# Substitutions in a minibinder against a Dictyostelium PH domain

The target is the PH domain of the putative leucine-rich repeat-containing protein DDB_G0290503 from Dictyostelium discoideum.

Target sequence: SILLEGYLEKQGEKGIYKSYKNRYFSLAKNGFDLHYFESPPPKDVSFSSSTQSSTALSLGYLDIRQVTSIKKVDGNFVFHVEVPGRVYILRAKNDTEINYWIEGIKDAIK

Starting binder sequence: MSRRERLRELLRKEYRRQILESRKEYYKERLANGKISAEQFEAIGKEIDDQAKGLDTLDQEMAEFEAEAQ

In silico complex, binder last:
Amino acid sequence: SILLEGYLEKQGEKGIYKSYKNRYFSLAKNGFDLHYFESPPPKDVSFSSSTQSSTALSLGYLDIRQVTSIKKVDGNFVFHVEVPGRVYILRAKNDTEINYWIEGIKDAIK
Amino acid sequence: MSRRERLRELLRKEYRRQILESRKEYYKERLANGKISAEQFEAIGKEIDDQAKGLDTLDQEMAEFEAEAQ
């Protein structure tokens, strides 16, 4: 089953013109890989925490056990998730959604 | 609207419904674990119900779409 899922805008990793792109994120219960996709995978497919499943369908993932920082940036519902070697810049659509993601990820790490 | 465009519209609605159901389950657990108050849960539930407007006929719309493929 899924612990957290939904859409977030994600800023591109490199480049001169960094834009936000809409991505579907999911984290399975008892899983540690927060996967992101261009669009939701077929609803019949069970999401396990398996890296093999995310490699077949996802654009990428982050291992929540490696998160060193989650910080809300004032205004525009942006938050940063830092892992070694990368900062994920994510934007939610409203206050409820940014709180869902931040609290959900923090709780899943514990 | 083309059949392909109609299918995309139905899938967008289905994913919206799935995400809203996931939000309901998440906040039910937070309420049960004492992480939010009943007042907060009620306010969030109202937001979810508002976002779910227009999705109550989705099962019928999907059945009609599939019947048209016959």

All structures and outcomes here are computed predictions, not experimental measurements.

## 1. E29K

The binder receives E29K, and the predicted outcome for binding is a steep decline. In the starting template, Glu29 on the binder's first helix forms a salt bridge with the target's Lys29. The substitution puts like charges opposite each other, which probably explains why the variant cannot be placed reliably on the target. Glu29 stays.

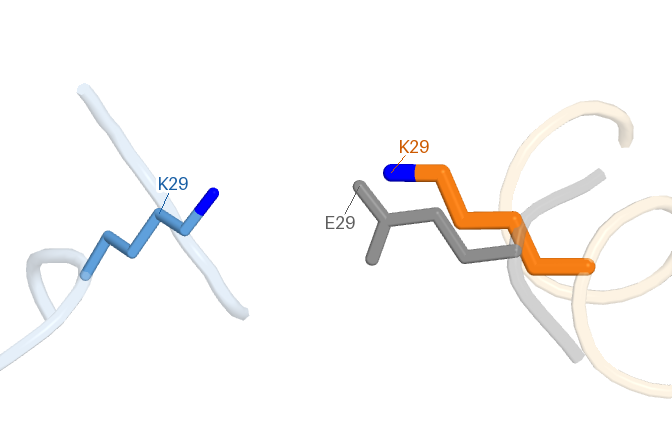
E29K beside the target's Lys29, with the old side chain in gray, the new one in orange and target residues in blue. These views use one predicted model apiece and draw its polar contacts as dashes; the text follows the consensus of the predictions, so the two can differ.

## 2. R23I

The R23I variant's predicted binding outperforms the template's. Arg23, on the first helix, makes a salt bridge with the target's Glu97, hydrogen-bonds to Tyr100 and the Glu5 backbone, and packs against Tyr100. Isoleucine gives up the polar bonds and simply rests against Glu97 and Tyr100. Meanwhile the binder's Tyr27 gains packing and a backbone hydrogen bond with Tyr100, so the compact side chain may let the helix settle better around that ring. This variant becomes the template.

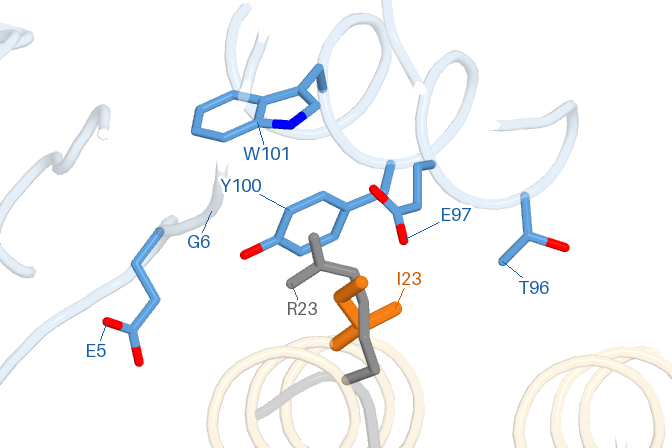
R23I with the target's Glu5, Glu97, Tyr100 and neighbors.

## 3. I23Q

Predicted affinity for I23Q is severely compromised. The binder's Ile23 lies against the target's Glu97 and Tyr100, whereas the glutamine variant finds no dependable binding arrangement. A flexible, polar side chain may supply too little of the packing this particular template relies on. Ile23 is kept.

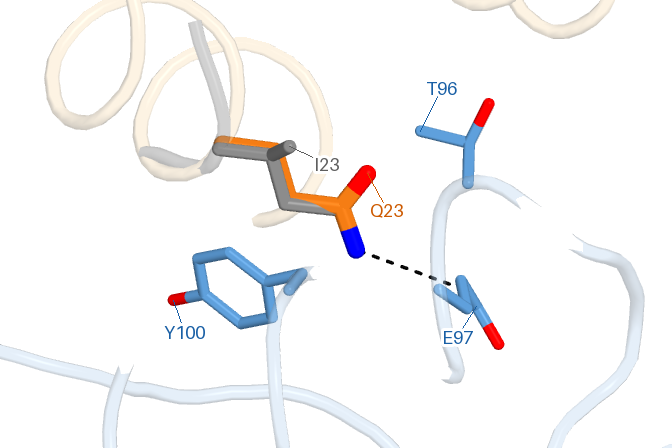
I23Q near the target's Thr96, Glu97 and Tyr100.

## 4. I23L

With I23L, the modelled association seems to deteriorate sharply, leaving no trustworthy complex. Leucine matches isoleucine in size and is similarly hydrophobic, but branches one carbon farther from the backbone. That suggests shape matters in the fit against the target's Glu97 and Tyr100, and that a nonpolar side chain is not enough. The template is unchanged.

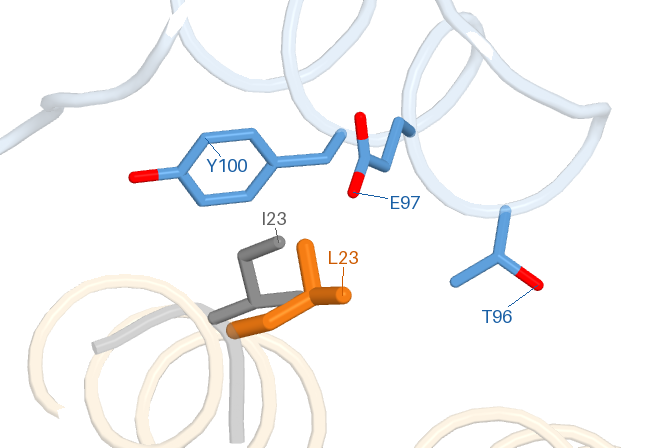
I23L near the target's Thr96, Glu97 and Tyr100.

## 5. R12Y/Q18R

Bearing R12Y/Q18R, the binder is predicted to bind more strongly. Both positions lie on the first helix. Arg12 has no persistent partner, while Tyr12 packs against the target's Tyr7. At position 18, glutamine's hydrogen bond to the target's Glu5 becomes a salt bridge from arginine.

Elsewhere, the binder's Arg30 gains a salt bridge to Glu103 and its Glu47 packs against Thr96, while its Ser22 stops packing on Glu5. Aromatic packing and charge pairing are both plausible benefits, but their shares cannot be separated. Both substitutions enter the template.

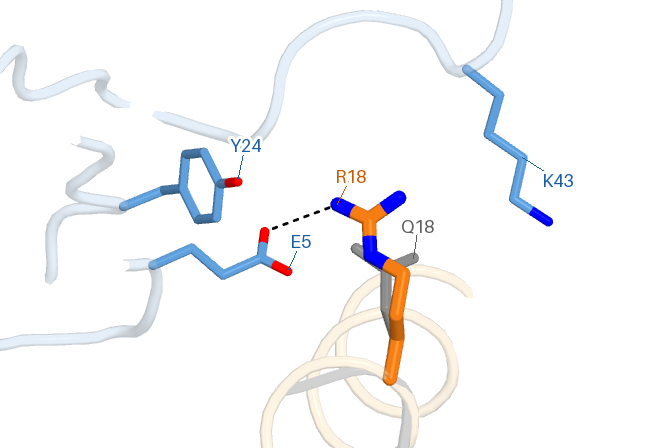
Q18R with the target's Glu5, Tyr24 and Lys43.

## 6. E47F

The binder bearing E47F is predicted to underperform the template by a wide margin. Glu47, on the second helix, hydrogen-bonds to the target's Thr96 and packs against it. Phenylalanine cannot make that bond and brings a bulky ring to a polar patch. Either could explain why no convincing complex emerges, and Glu47 stays.

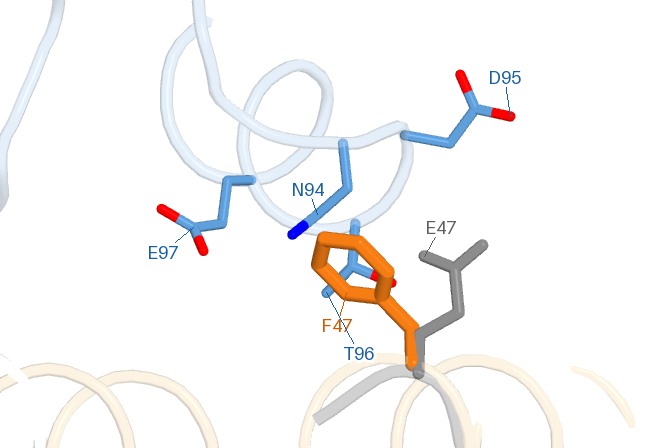
E47F, with the variant laid onto the earlier design's pose, near the target's Asn94, Asp95, Thr96 and Glu97.

## 7. R30I

The next substitution is R30I, and the computed outcome is a large decline in binding. Arg30, on the binder's first helix, forms salt bridges with Glu103 and Asp107 on a target helix. Isoleucine has neither the reach nor the charge to replace them, a likely reason the variant's placement becomes uncertain. Arg30 is retained.

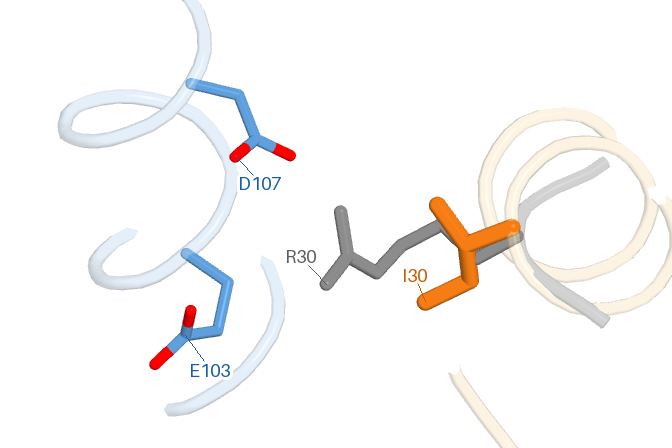
R30I opposite the target's Glu103 and Asp107.

## 8. Y26G

The Y26G variant's predicted binding falls far short of the template's. Tyr26, on the first helix, packs against the target's Tyr100, and with glycine there is no reliable docked structure. Glycine removes the whole side chain and also tends to destabilize helices, so the damage need not reflect a requirement for the ring itself. Tyr26 stays.

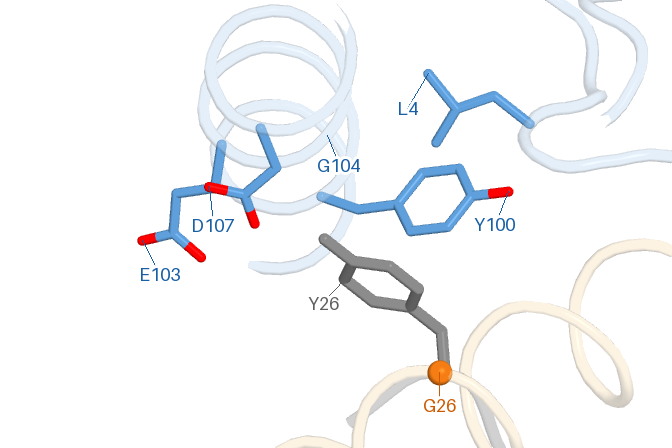
Y26G with the target's Leu4, Tyr100, Glu103, Gly104 and Asp107.

## 9. I23L/E47L

Expected affinity for I23L/E47L is badly compromised, and the model cannot settle on a complex. The pair alters the binder's packing against the target's Glu97 and Tyr100 and removes the carboxylate that bonds to Thr96. Since I23L alone already causes a large predicted loss, this says little about leucine at position 47. Neither substitution is kept.

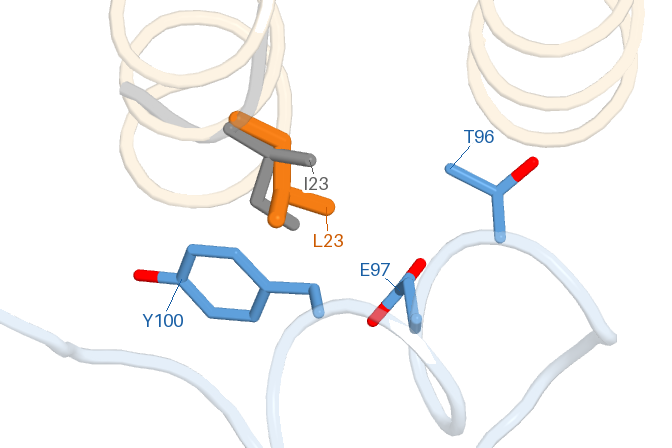
I23L, with the variant laid onto the earlier design's pose, near the target's Thr96, Glu97 and Tyr100.

## 10. S22A/Y27V

With S22A/Y27V, the predicted association seems to deteriorate greatly, and no credible arrangement remains. On the template's first helix, Ser22 hydrogen-bonds to the target's Glu5, while Tyr27 packs against Thr96 and Tyr100 and bonds to their backbones. Alanine lacks serine's hydroxyl, and valine lacks tyrosine's hydroxyl and reach. Either loss could be responsible, and the template stands.

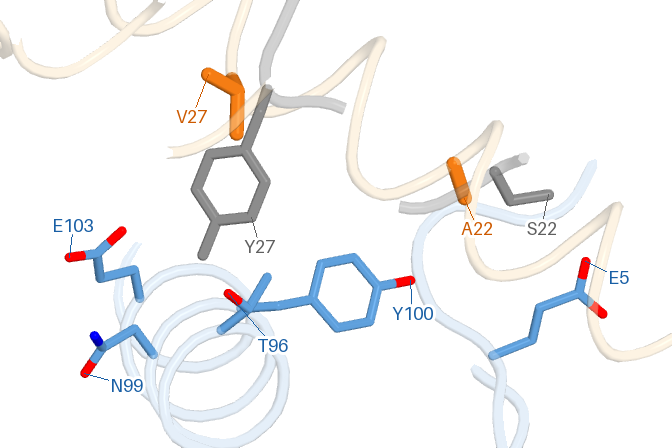
S22A/Y27V with the target's Glu5, Thr96, Tyr100 and neighbors.

## 11. Q51P

Bearing Q51P, the binder is expected to bind less strongly. Gln51, on the second helix, packs against and hydrogen-bonds to the target's Asn94, whereas proline makes no lasting contact. The binder also loses Arg18's salt bridge to Glu5 and Glu47's packing on Thr96. Proline lacks the backbone NH that a helix uses, so distortion may account for these wider effects. Gln51 stays.

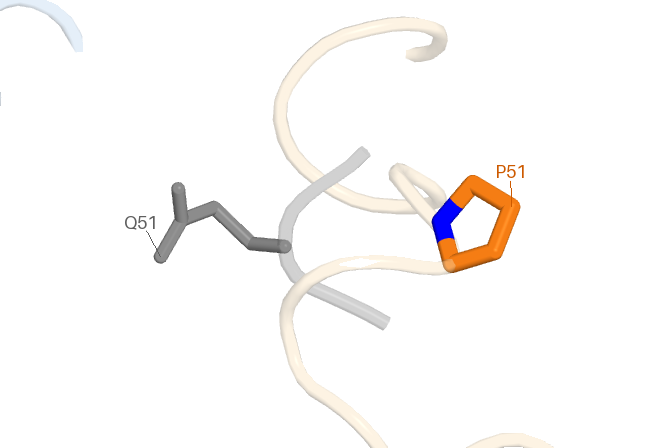
Q51P, with the old binder laid onto the new pose and no target residue close enough to be drawn.

## 12. R16H/Y27T

The binder bearing R16H/Y27T does far worse than the template in the prediction, with no well-defined complex. Arg16, on the first helix, packs against the target's Lys93 and forms a salt bridge with Glu97; histidine is shorter and mostly uncharged. Threonine is unlikely to span Tyr27's contacts with Thr96 and Tyr100. Both variants that shorten Tyr27 fare badly, which points to that residue, although each carries a second substitution. Neither change is adopted.

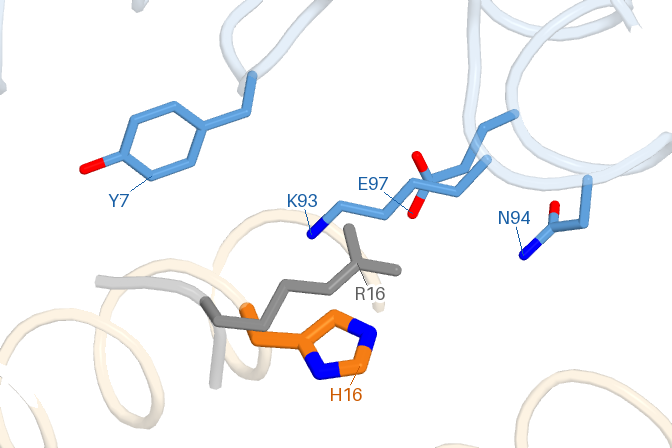
R16H with the target's Tyr7, Lys93, Asn94 and Glu97.

## 13. I19Q

The binder receives I19Q, and the predicted outcome for binding is a large improvement. Ile19, on the first helix, packs against Glu5, Gly6, Tyr7 and Tyr24 on the target's strands. Glutamine keeps the Gly6 contact and hydrogen-bonds to Glu97 and the Tyr7 backbone. Its amide appears to satisfy polar groups that isoleucine cannot, linking a target strand to the neighboring helix.

The surrounding contacts shift too. The binder's Leu11 now packs against Pro40 and Lys43, and its Tyr12 gains a backbone hydrogen bond with Tyr7. Its Tyr15 gives up packing on Pro40 and a bond to the Pro41 backbone, and its Arg30 loses the salt bridge to Glu103. This variant becomes the template.

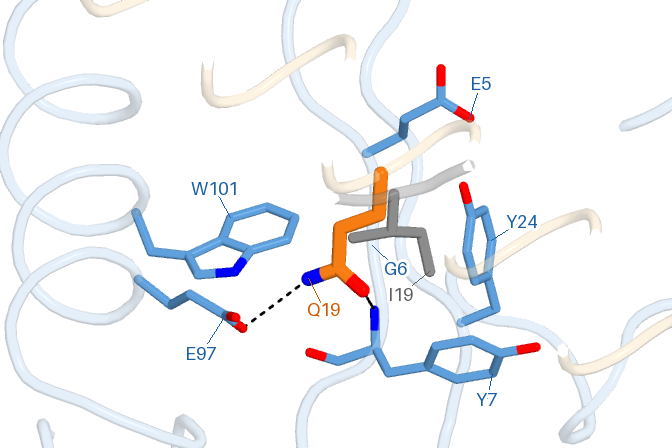
I19Q with the target's Gly6, Tyr7, Glu97 and neighbors.

## 14. E14F

The E14F variant's computed binding greatly underperforms the template's. Glu14, on the first helix, has no regular target partner, and phenylalanine only grazes the target's Asp44. The binder's Leu10 picks up Phe47, and its Tyr15 regains the earlier contacts with Pro40 and Pro41. However, Leu11 loses Pro40 and Lys43, and Tyr12 loses its backbone bond with Tyr7. The ring's own contact hardly explains the result, so a less favorable seating of the helix is the likelier cause. Glu14 stays.

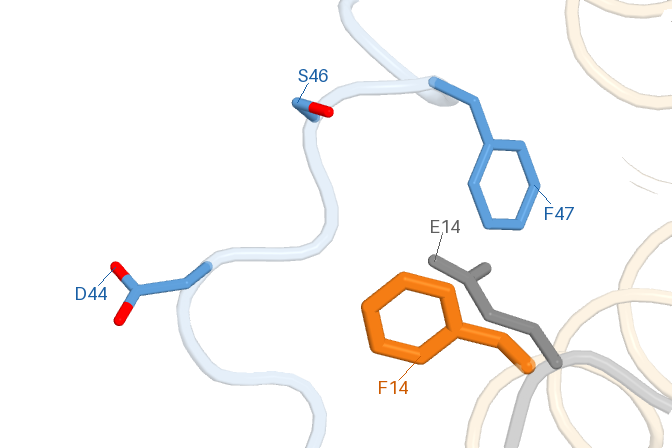
E14F near the target's Asp44, Ser46 and Phe47.

## 15. R8K/R18Q

Predicted affinity for R8K/R18Q is heavily compromised. Early in the first helix, Arg8 packs against the target's Pro40, a contact lysine does not maintain. Gln18 still packs against Glu5, but offers a hydrogen bond in place of the salt bridge.

The binder gains contacts from Leu10 to Phe47, Ser22 to Glu5 and Arg30 to Glu103, yet loses the same Leu11 and Tyr12 contacts as with E14F. That recurrence suggests they mark the preferred seating, though it does not show which arginine matters more. Both are kept.

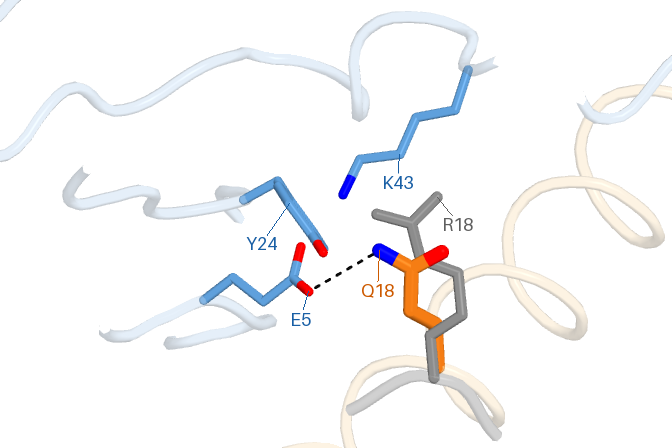
R18Q with the target's Glu5, Tyr24 and Lys43.

## 16. R16T/I23Q

With R16T/I23Q, the modelled association seems to hold. Arg16 packs against the target's Tyr7 and Lys93 and pairs with Glu97, whereas threonine merely brushes Tyr7. Gln23 preserves the packing on Tyr100 and hydrogen-bonds to Glu97. The binder's Glu47 trades packing on Asn94 for a hydrogen bond to Thr96, and its Tyr15 loses a backbone bond with Tyr24.

I23Q alone was very damaging in an earlier template, so its effect depends on context. Gln19 may now steady the interface, or removing Arg16 may free Glu97 for Gln23. With no predicted gain, the template is unchanged.

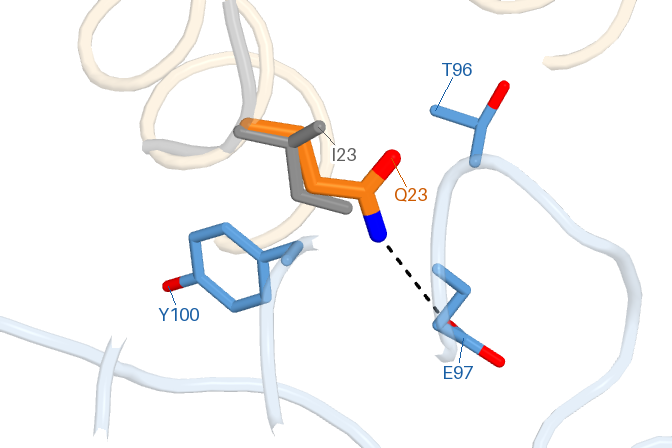
I23Q near the target's Thr96, Glu97 and Tyr100.

## 17. Y26N

Bearing Y26N, the binder is predicted to bind with essentially unchanged strength. Tyr26 packs against the target's Tyr100, Glu103 and Gly104, and asparagine keeps only Tyr100. The binder's Tyr27 stops packing on Tyr100, but its Arg30 may compensate by packing against Glu103 and bonding to the backbones of Asn99 and Tyr100. The ring is therefore dispensable here, and the earlier glycine result may reflect helix flexibility, complete loss of the side chain or the different template. Tyr26 stays.

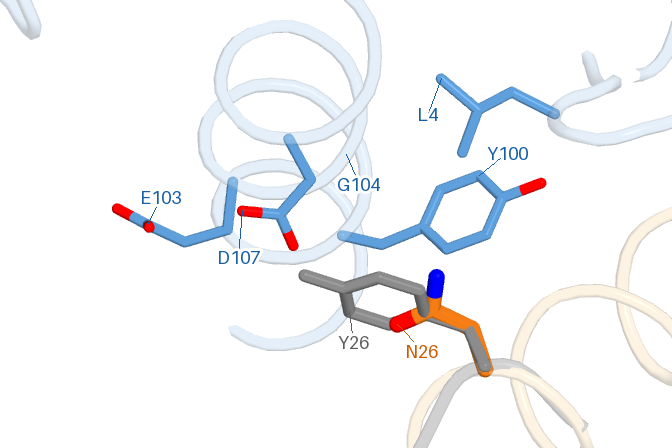
Y26N with the target's Leu4, Tyr100, Glu103, Gly104 and Asp107.

## The final design and what the target favors

The best design is the template from variant 13, carrying R12Y/Q18R/I19Q/R23I. It forms a confidently modelled complex and is predicted to bind far better than the starting binder.

Final binder sequence: MSRRERLRELLYKEYRRRQLESIKEYYKERLANGKISAEQFEAIGKEIDDQAKGLDTLDQEMAEFEAEAQ

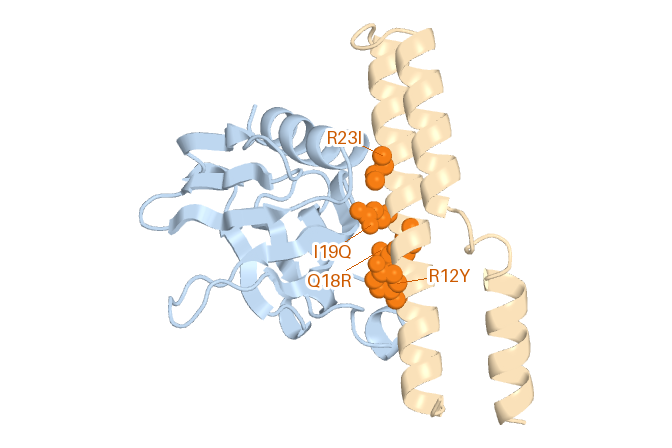
The whole final complex, with the target in pale blue, the binder in pale orange and the side chains that differ from the start as orange spheres.

The predictions favor a binder whose first helix carries most of the interface, with Gln19 hydrogen-bonding to the target's Tyr7 backbone and Glu97. At position 23 they favor isoleucine against Glu97 and Tyr100, over arginine or leucine; glutamine is tolerated only in the later template alongside Thr16. Tyrosine at 27 appears valuable against Thr96 and Tyr100, while position 26 accepts tyrosine or asparagine.

Toward the start of that helix, the favored arrangement sets the binder's Arg8 and Leu11 against Pro40, its Tyr12 and Tyr15 against Tyr7, and its Arg18 opposite Glu5. The evidence for Arg8, Tyr12 and Arg18 comes only from paired substitutions. On the second helix, polar residues at 47 and 51 suit the target's surface around Asn94 and Thr96.

The predictions argue against lysine at binder position 29 and isoleucine at 30, although salt bridges from those positions are not steady features of the final interface. They also disfavor phenylalanine at 14 or 47, glycine at 26 and proline at 51. Overall, they reward closely fitting packing around the target's Tyr7 and Tyr100, with polar partners placed for its backbone and acidic side chains.